Engineer: The target is a type II toxin-antitoxin system PemK/MazF family toxin.

Target sequence: MLKFQPKANTIVMCDFKGFIVPEMVKNRPALVIKKNNQNAKLVTILPISTTKPEPMSEMHIPIAGPIDGKEAWIKCDMLTTVCIERLDRLKIRKDNKNEWVVKSLEDETFELVKKTIAKYFNF

Starting binder sequence: QFRISAESFELMKRLSREQLEEFFHDLRGLVDPSELNARSFHSYLKQFVEVAEEEEEEEEEENQ

Backbone model:
Amino acid sequence: MLKFQPKANTIVMCDFKGFIVPEMVKNRPALVIKKNNQNAKLVTILPISTTKPEPMSEMHIPIAGPIDGKEAWIKCDMLTTVCIERLDRLKIRKDNKNEWVVKSLEDETFELVKKTIAKYFNF
Amino acid sequence: QFRISAESFELMKRLSREQLEEFFHDLRGLVDPSELNARSFHSYLKQFVEVAEEEEEEEEEENQ
């Protein structure tokens, strides 16, 4: 698990144990949107789906999958605040071994994500 | 650049070599360099040590 807050635009693994379908309920990648400035154990995230959303909407942003490069989708309508204890670094397979890495989106893509969140909330 | 405080050095002594390597690896990947100074470095280190010691306590309780 992570021991302190990741910065905005960090892609991490999140354990959604205890969530209820149709919430996210699996161990999945997530994008950090904001560190909580008042509680150093809290961050606000968006889940990243490796399953194509049906139906697709403007709230789903396609990206290259952070683990395997296969297509994935940021779900901008599922903003969630979690404890850092749910978070971990990405595990990437390299030469038949697992390697822990930290990834982020290109700046233009992260700006689009922030705009899409704002649109969802009518800001 | 910043100088690491004496209080931070004392906290670093509480970590194993592996934990210290993890701390610096996480610091490089998870923290914006522009926010780092002697005070924020100490705050991240303090939280790292506190969480790491909580994990050790939980493991001991599970093994009892």
């Amino acid at each position: 698990m992570l021991k302190f807050q990741p910065k905005a635009n960090t892609i991490v693994m999140c354990d959604f144990k205890g969530f209820i379908v149709p919430e996210m309920v699996k161990n999945r990648p997530a994008l950090v949107i904001k560190k909580n400035n008042q509680n150093a154990k809290l961050v606000t995230i968006l889940p990243i789906s490796t399953t194509k959303p049906e139906p697709m909407s403007e709230m789903h942003i396609p990206i290259a999958g952070p683990i395997d490069g296969k297509e994935a989708w940021i779900k901008c309508d599922m903003l969630t605040t979690v404890c850092i204890e749910r978070l971990d670094r990405l595990k990437i397979r390299k030469d038949n071994k697992n390697e822990w890495v930290v990834k982020s989106l290109e700046d233009e893509t992260f700006e689009l994500v922030k705009k899409t969140i704002a649109k969802y909330f009518n800001f | 650049q910043f100088r690491i405080s004496a209080e931070s050095f004392e906290l670093m002594k509480r970590l194993s070599r592996e934990q210290l390597e993890e701390f610096f690896h996480d610091l490089r990947g998870l923290v914006d360099p522009s926010e780092l100074n002697a005070r924020s470095f100490h705050s991240y280190l303090k939280q790292f040590v506190e969480v790491a010691e909580e994990e050790e306590e939980e493991e001991e309780e599970e093994n009892q």

Analyst: Every statement about binding here comes from a prediction, so structures and outcomes alike are computed rather than measured.

Engineer: The first trial is V51G, in the binder's third helix. How does it fare?

Analyst: It is a better predicted binder and becomes the parent sequence. Binder Val51 rests against target Lys3, which glycine only grazes. Binder Glu22 also loses its salt bridge to that lysine, and binder Gln47 loses its hydrogen bonds to the backbone of target Lys3 and Ala40. These are all losses, so the contacts don't explain the gain.

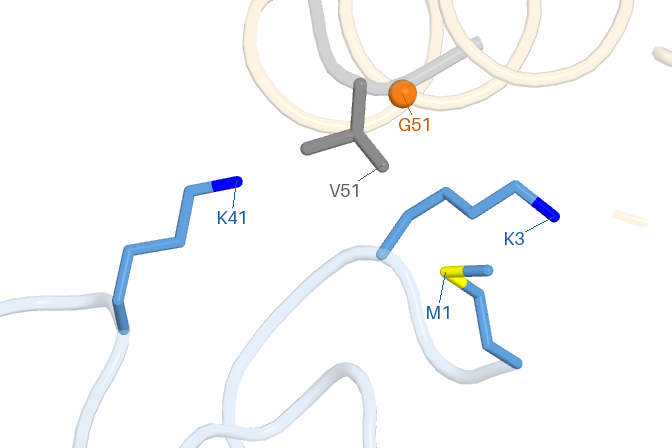
V51G near target Met1, Lys3 and Lys41, with the old side chain in gray, the new one in orange and target residues in blue. Dashes in these pictures mark polar contacts in a single prediction; the discussion ignores those that don't recur across predictions.

Engineer: What about Q47N, a turn earlier in that helix?

Analyst: That swap gives a poorer predicted binder. Binder Gln47 lies against target Phe4, while asparagine, one carbon shorter, only brushes target Lys3, Phe4 and Ala40. The lost reach probably matters more than the contacts that binder Glu22 and Ala52 regain with target Lys3. Glutamine stays.

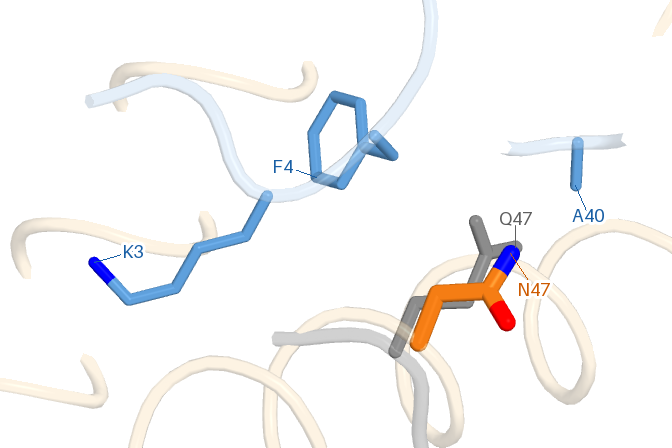
Q47N beside target Lys3, Phe4 and Ala40.

Engineer: And D26L, in the second helix?

Analyst: The result is a far poorer predicted binder. Binder Asp26 touches target Phe4 and forms a salt bridge with target Arg89. Leucine contacts both but cannot pair with the arginine's positive charge, which is the likely cost. A restored salt bridge from binder Glu22 to target Lys3 does not make up for it.

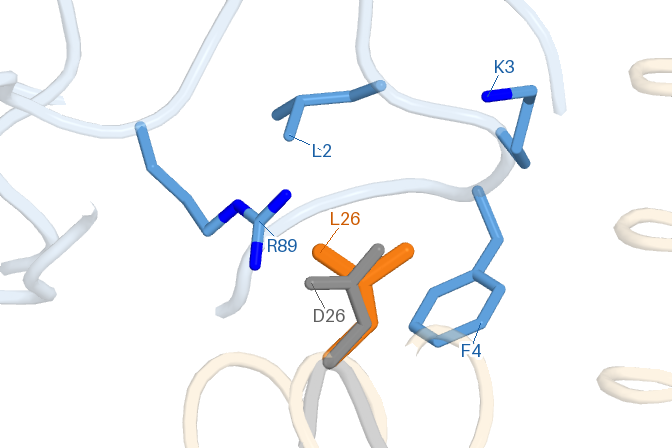
D26L with target Leu2, Lys3, Phe4 and Arg89.

Engineer: What does L27I do next door?

Analyst: Predicted binding is about the same, so the parent sequence keeps leucine. Binder Leu27 only skims target Phe4 in this design, and isoleucine sits more firmly against the ring. That closer hydrophobic contact brings no clear benefit.

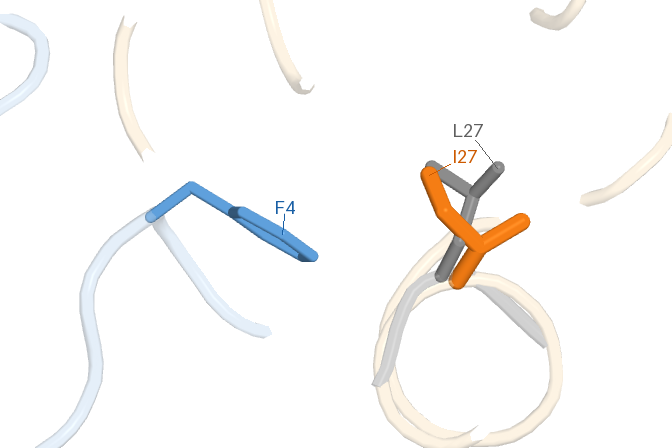
L27I next to target Phe4.

Engineer: How does H25F turn out, also in the second helix?

Analyst: It makes a better predicted binder, and the swap joins V51G in the parent sequence. Binder His25 has only glancing contact with target Arg89 and Trp100. Phenylalanine settles against both and reaches target Val101 and Val102 too. Its larger, nonpolar ring plausibly suits a patch made of a tryptophan, valines and the hydrocarbon stem of an arginine.

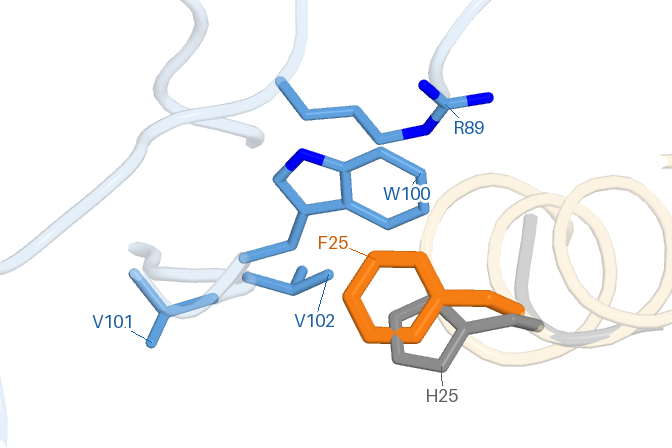
H25F with target Arg89, Trp100, Val101 and Val102.

Engineer: Back at binder position 26, what comes of D26I?

Analyst: A much poorer predicted binder, with no reliable placement on the target. Isoleucine cannot reproduce the salt bridge from binder Asp26 to target Arg89, and its branching near the backbone is less comfortable in a helix. The missing charge, shared with leucine, is the simpler explanation.

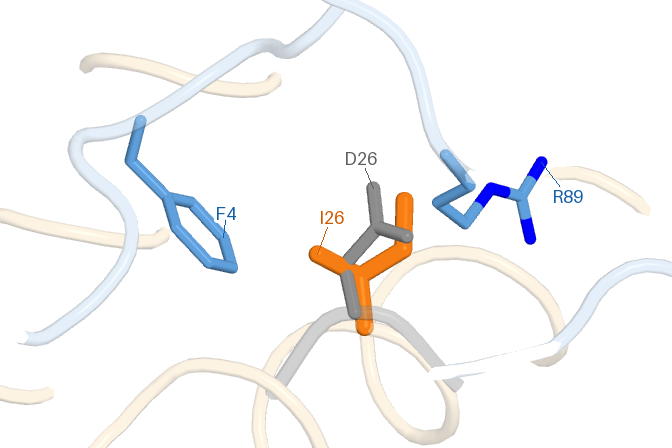
D26I with target Phe4 and Arg89.

Engineer: Next is E35P, in the loop between the second and third helices.

Analyst: This one is a poorer predicted binder and is dropped. Binder Glu35 forms a salt bridge with target Lys35, whereas proline makes no lasting contact. Binder Tyr44 also loses its hydrogen bond to that lysine, and binder Leu30 comes away from target Phe4. Binder Glu22 gains contact with target Arg89 and binder Gln47 a hydrogen bond to the backbone of target Lys3, but binder Glu58 nears the similarly charged target Glu85. Losing the hold on target Lys35 may be the main cost, though proline could also reshape the loop.

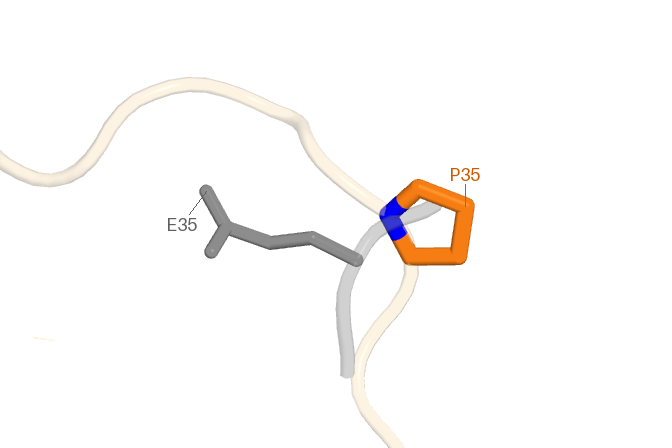
E35P, with the old binder laid onto the new pose and no target residue close enough to draw.

Engineer: What happens with D26H?

Analyst: It is a far poorer predicted binder, and no trustworthy bound arrangement emerges. Histidine is polar but cannot supply the negative charge that binder Asp26 offers target Arg89. Taken with leucine and isoleucine, this suggests that the site needs the carboxylate.

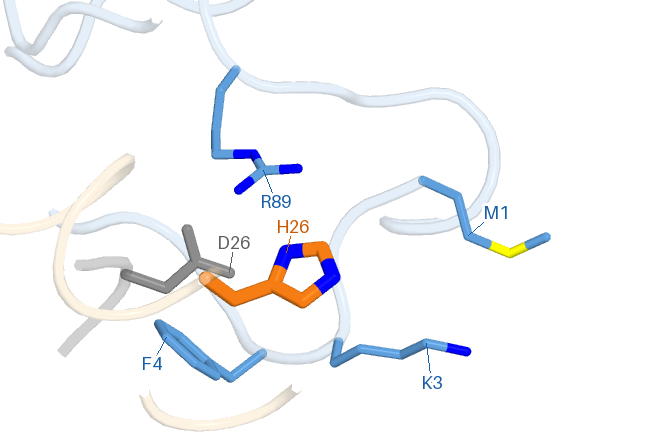
D26H with target Met1, Lys3, Phe4 and Arg89.

Engineer: And A52V, in the third helix?

Analyst: The prediction is essentially unchanged, and alanine stays. Binder Ala52 is at the fringe of target Lys3, and the bulkier valine makes equally faint contact.

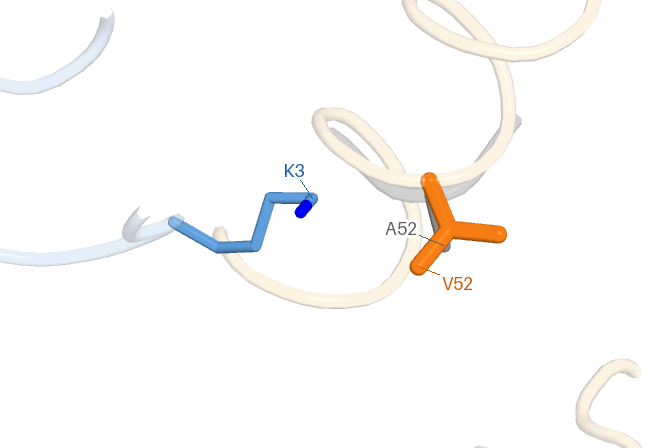
A52V near target Lys3.

Engineer: How about F23V, in the second helix?

Analyst: That leaves a far poorer predicted binder. Binder Phe23 lies against target Phe4, and with valine the complex is too uncertain to read contacts from. A small branched side chain probably cannot fill the aromatic ring's place beside that target residue.

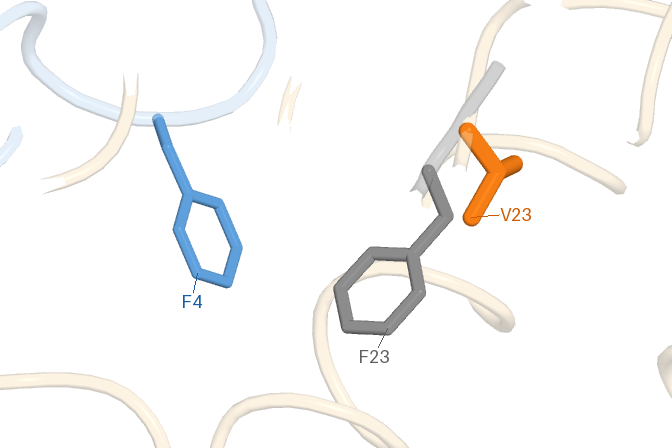
F23V beside target Phe4.

Engineer: What is the outcome of F48R, in the third helix?

Analyst: It too is a much poorer predicted binder, with no dependable docking. Binder Phe48 presses against target Lys3 and Phe4. Arginine would bring a positive charge next to a lysine and a nonpolar ring, which is likely to suit this spot badly.

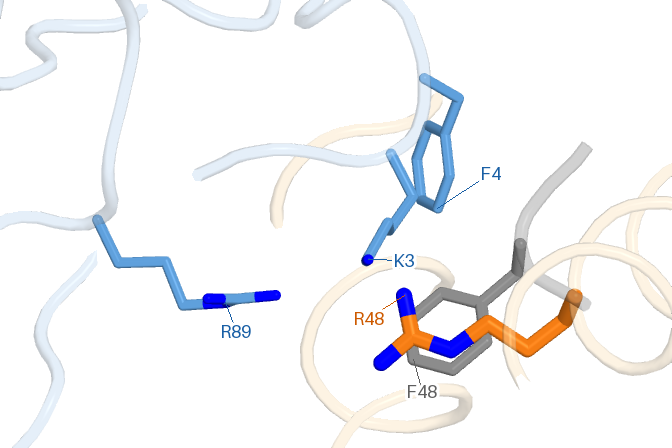
F48R with target Lys3, Phe4 and Arg89.

Engineer: What does L30Y do, at the end of the second helix?

Analyst: Tyrosine yields a better predicted binder, so the parent sequence now carries V51G+H25F+L30Y. Binder Leu30 contacts target Leu2, Phe4 and Pro6. Tyrosine gives up target Phe4, keeps the others and extends to target Thr10, Val12 and Arg89. The backbone hydrogen bond to target Lys7 survives, and binder Glu22 now leans on target Arg89. The gain may come from the longer aromatic side chain covering more of this surface.

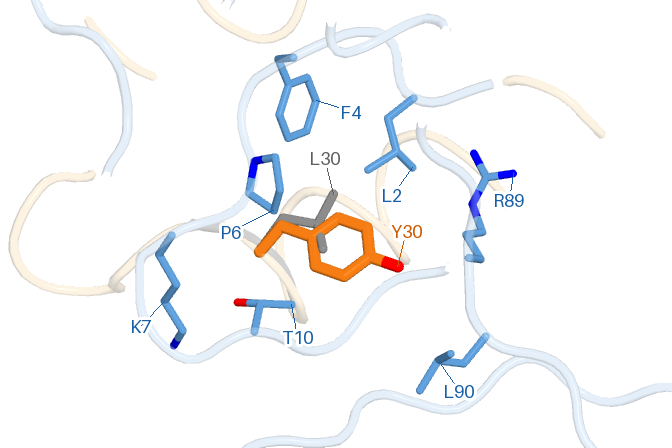
L30Y among target Leu2, Phe4, Pro6, Lys7, Thr10, Arg89 and Leu90.

Engineer: And I4P, in the loop near the binder's N-terminus?

Analyst: It is neither a better nor a poorer predicted binder, and it is not kept. Binder position 4 has no stable contact with the target as either isoleucine or proline.

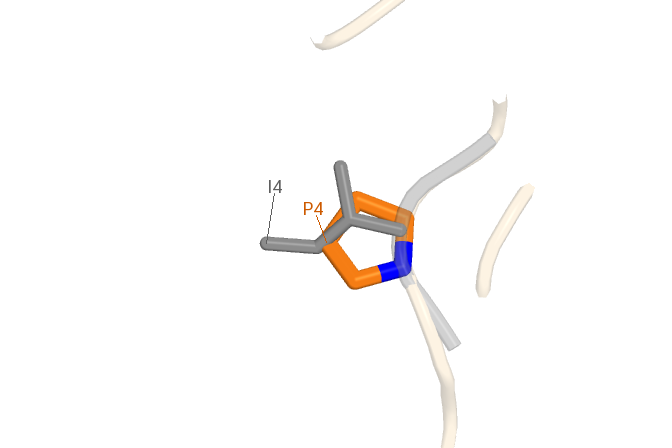
I4P, with no target residue near enough to draw.

Engineer: Returning to binder position 48, how does F48N fare?

Analyst: Asparagine makes it a poorer predicted binder. It retains the contact of binder Phe48 with target Lys3 but loses the one with target Phe4. Both swaps here point to a need for nonpolar bulk against that ring. The drop is smaller than with arginine, perhaps because asparagine is neutral, although the parent sequence also differs between those trials.

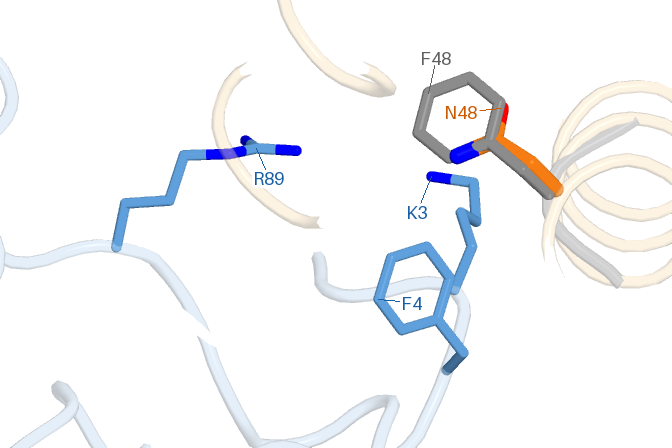
F48N with target Lys3, Phe4 and Arg89.

Engineer: What about A6P, in the first helix?

Analyst: Predicted binding holds level, and alanine remains. Neither binder Ala6 nor the proline engages the target consistently. Proline often disrupts helices, but it may be tolerated this close to the start of one.

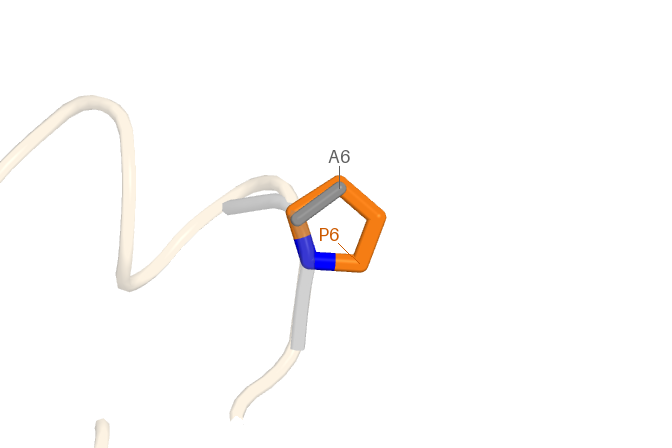
A6P, with no target residue in drawing range.

Engineer: R28E reverses a charge in the second helix. What follows?

Analyst: It is a comparable predicted binder, so the parent sequence stands. Although this helix carries much of the interface, neither arginine nor glutamate at binder position 28 finds a steady partner on the target.

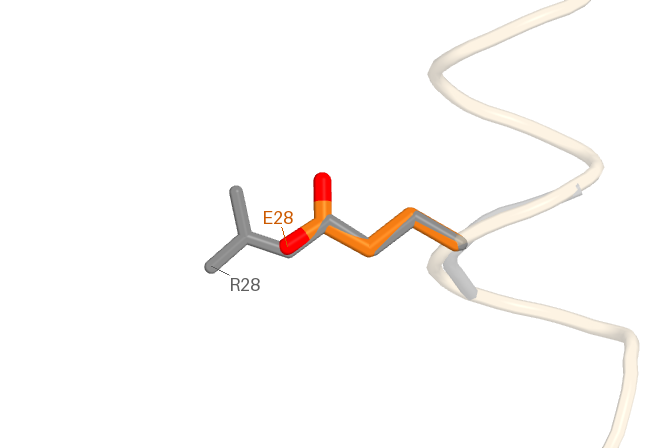
R28E, with no target residue close enough to show.

Engineer: A52V comes up again, now with binder Tyr30 present. How does it do?

Analyst: Once more the prediction hardly moves, and the swap is left out. Alanine and valine still do no more than graze target Lys3.

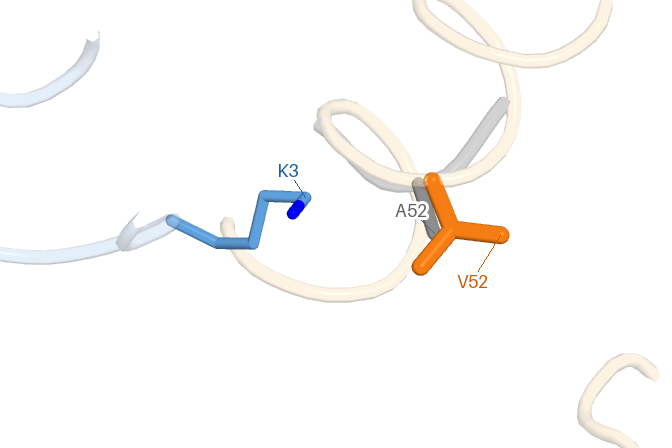
A52V shown with target Lys3.

Engineer: And A38S, early in the third helix?

Analyst: The design is about as good a predicted binder as before, and alanine is retained. Binder Ala38 makes no persistent target contact, and serine's hydroxyl adds none.

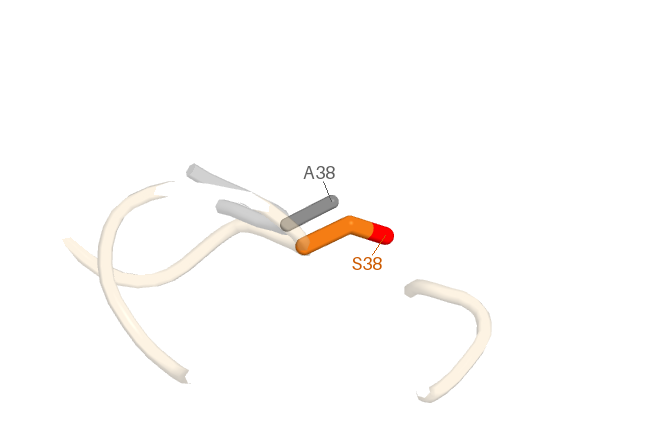
A38S, with no target residue near enough to appear.

Engineer: What does E21K do in the second helix?

Analyst: It leaves predicted binding much as it is and is not carried forward. Binder Glu21 only brushes target Trp100, as does lysine, so the sign of the charge seems to matter little here.

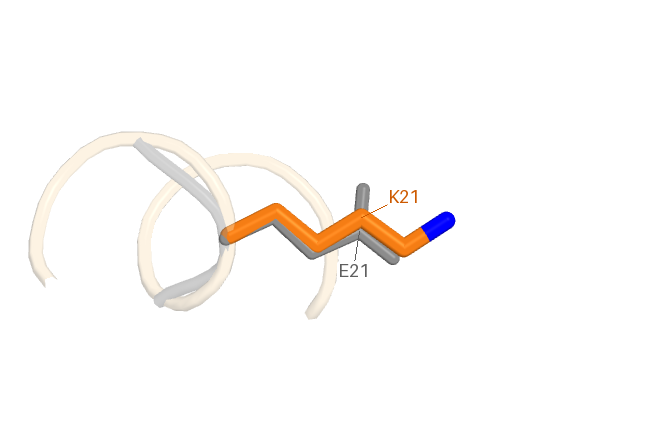
E21K near target Trp100.

Engineer: Which design is best overall?

Analyst: The one with V51G+H25F+L30Y. It is a far better predicted binder than the starting design, and its interface is modelled with confidence.

Final binder sequence: QFRISAESFELMKRLSREQLEEFFFDLRGYVDPSELNARSFHSYLKQFVEGAEEEEEEEEEENQ

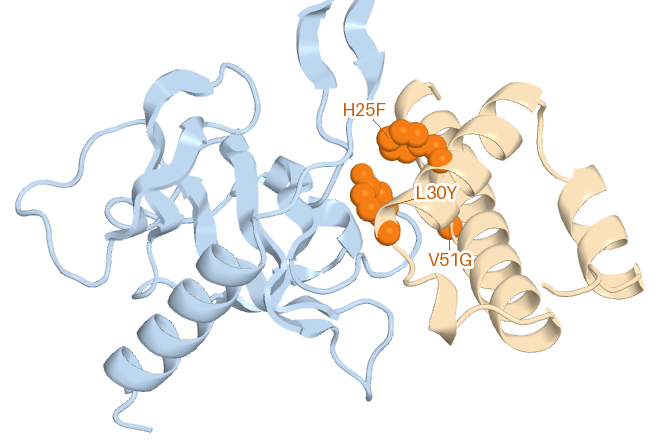
The whole final complex, with the target in pale blue, the binder in pale orange and the side chains that differ from the start as orange spheres.

Engineer: So what does this target want from a binder?

Analyst: The predictions favor a largely nonpolar cradle around target Phe4, formed by binder Phe23, Leu27, Val31, Tyr44 and Phe48, together with Asp26 and Gln47. Phenylalanine is preferred over the alternatives tried at binder positions 23 and 48, and glutamine over asparagine at 47, while 27 accepts leucine or isoleucine.

They also favor aspartate at binder position 26, paired with target Arg89 and flanked by aromatic rings. Binder Phe25 covers target Trp100, Val101 and Val102, and binder Tyr30 spans from target Leu2 and Pro6 to target Thr10 and Val12. Glycine is favored over valine at binder position 51, for unclear reasons.

Acidic binder residues meet the target's lysines: Glu35 pairs with target Lys35, Glu54 with target Lys41 and Glu55 with target Lys3, though only the first is tested by a swap.

The changes to avoid, by these predictions, are removing the negative charge at binder position 26, trading the rings at 23 or 48 for small or polar side chains, shortening 47 and putting proline at 35. The swaps tried at binder positions 4, 6, 21, 28, 38 and 52, which touch the target faintly or not at all, make little predicted difference.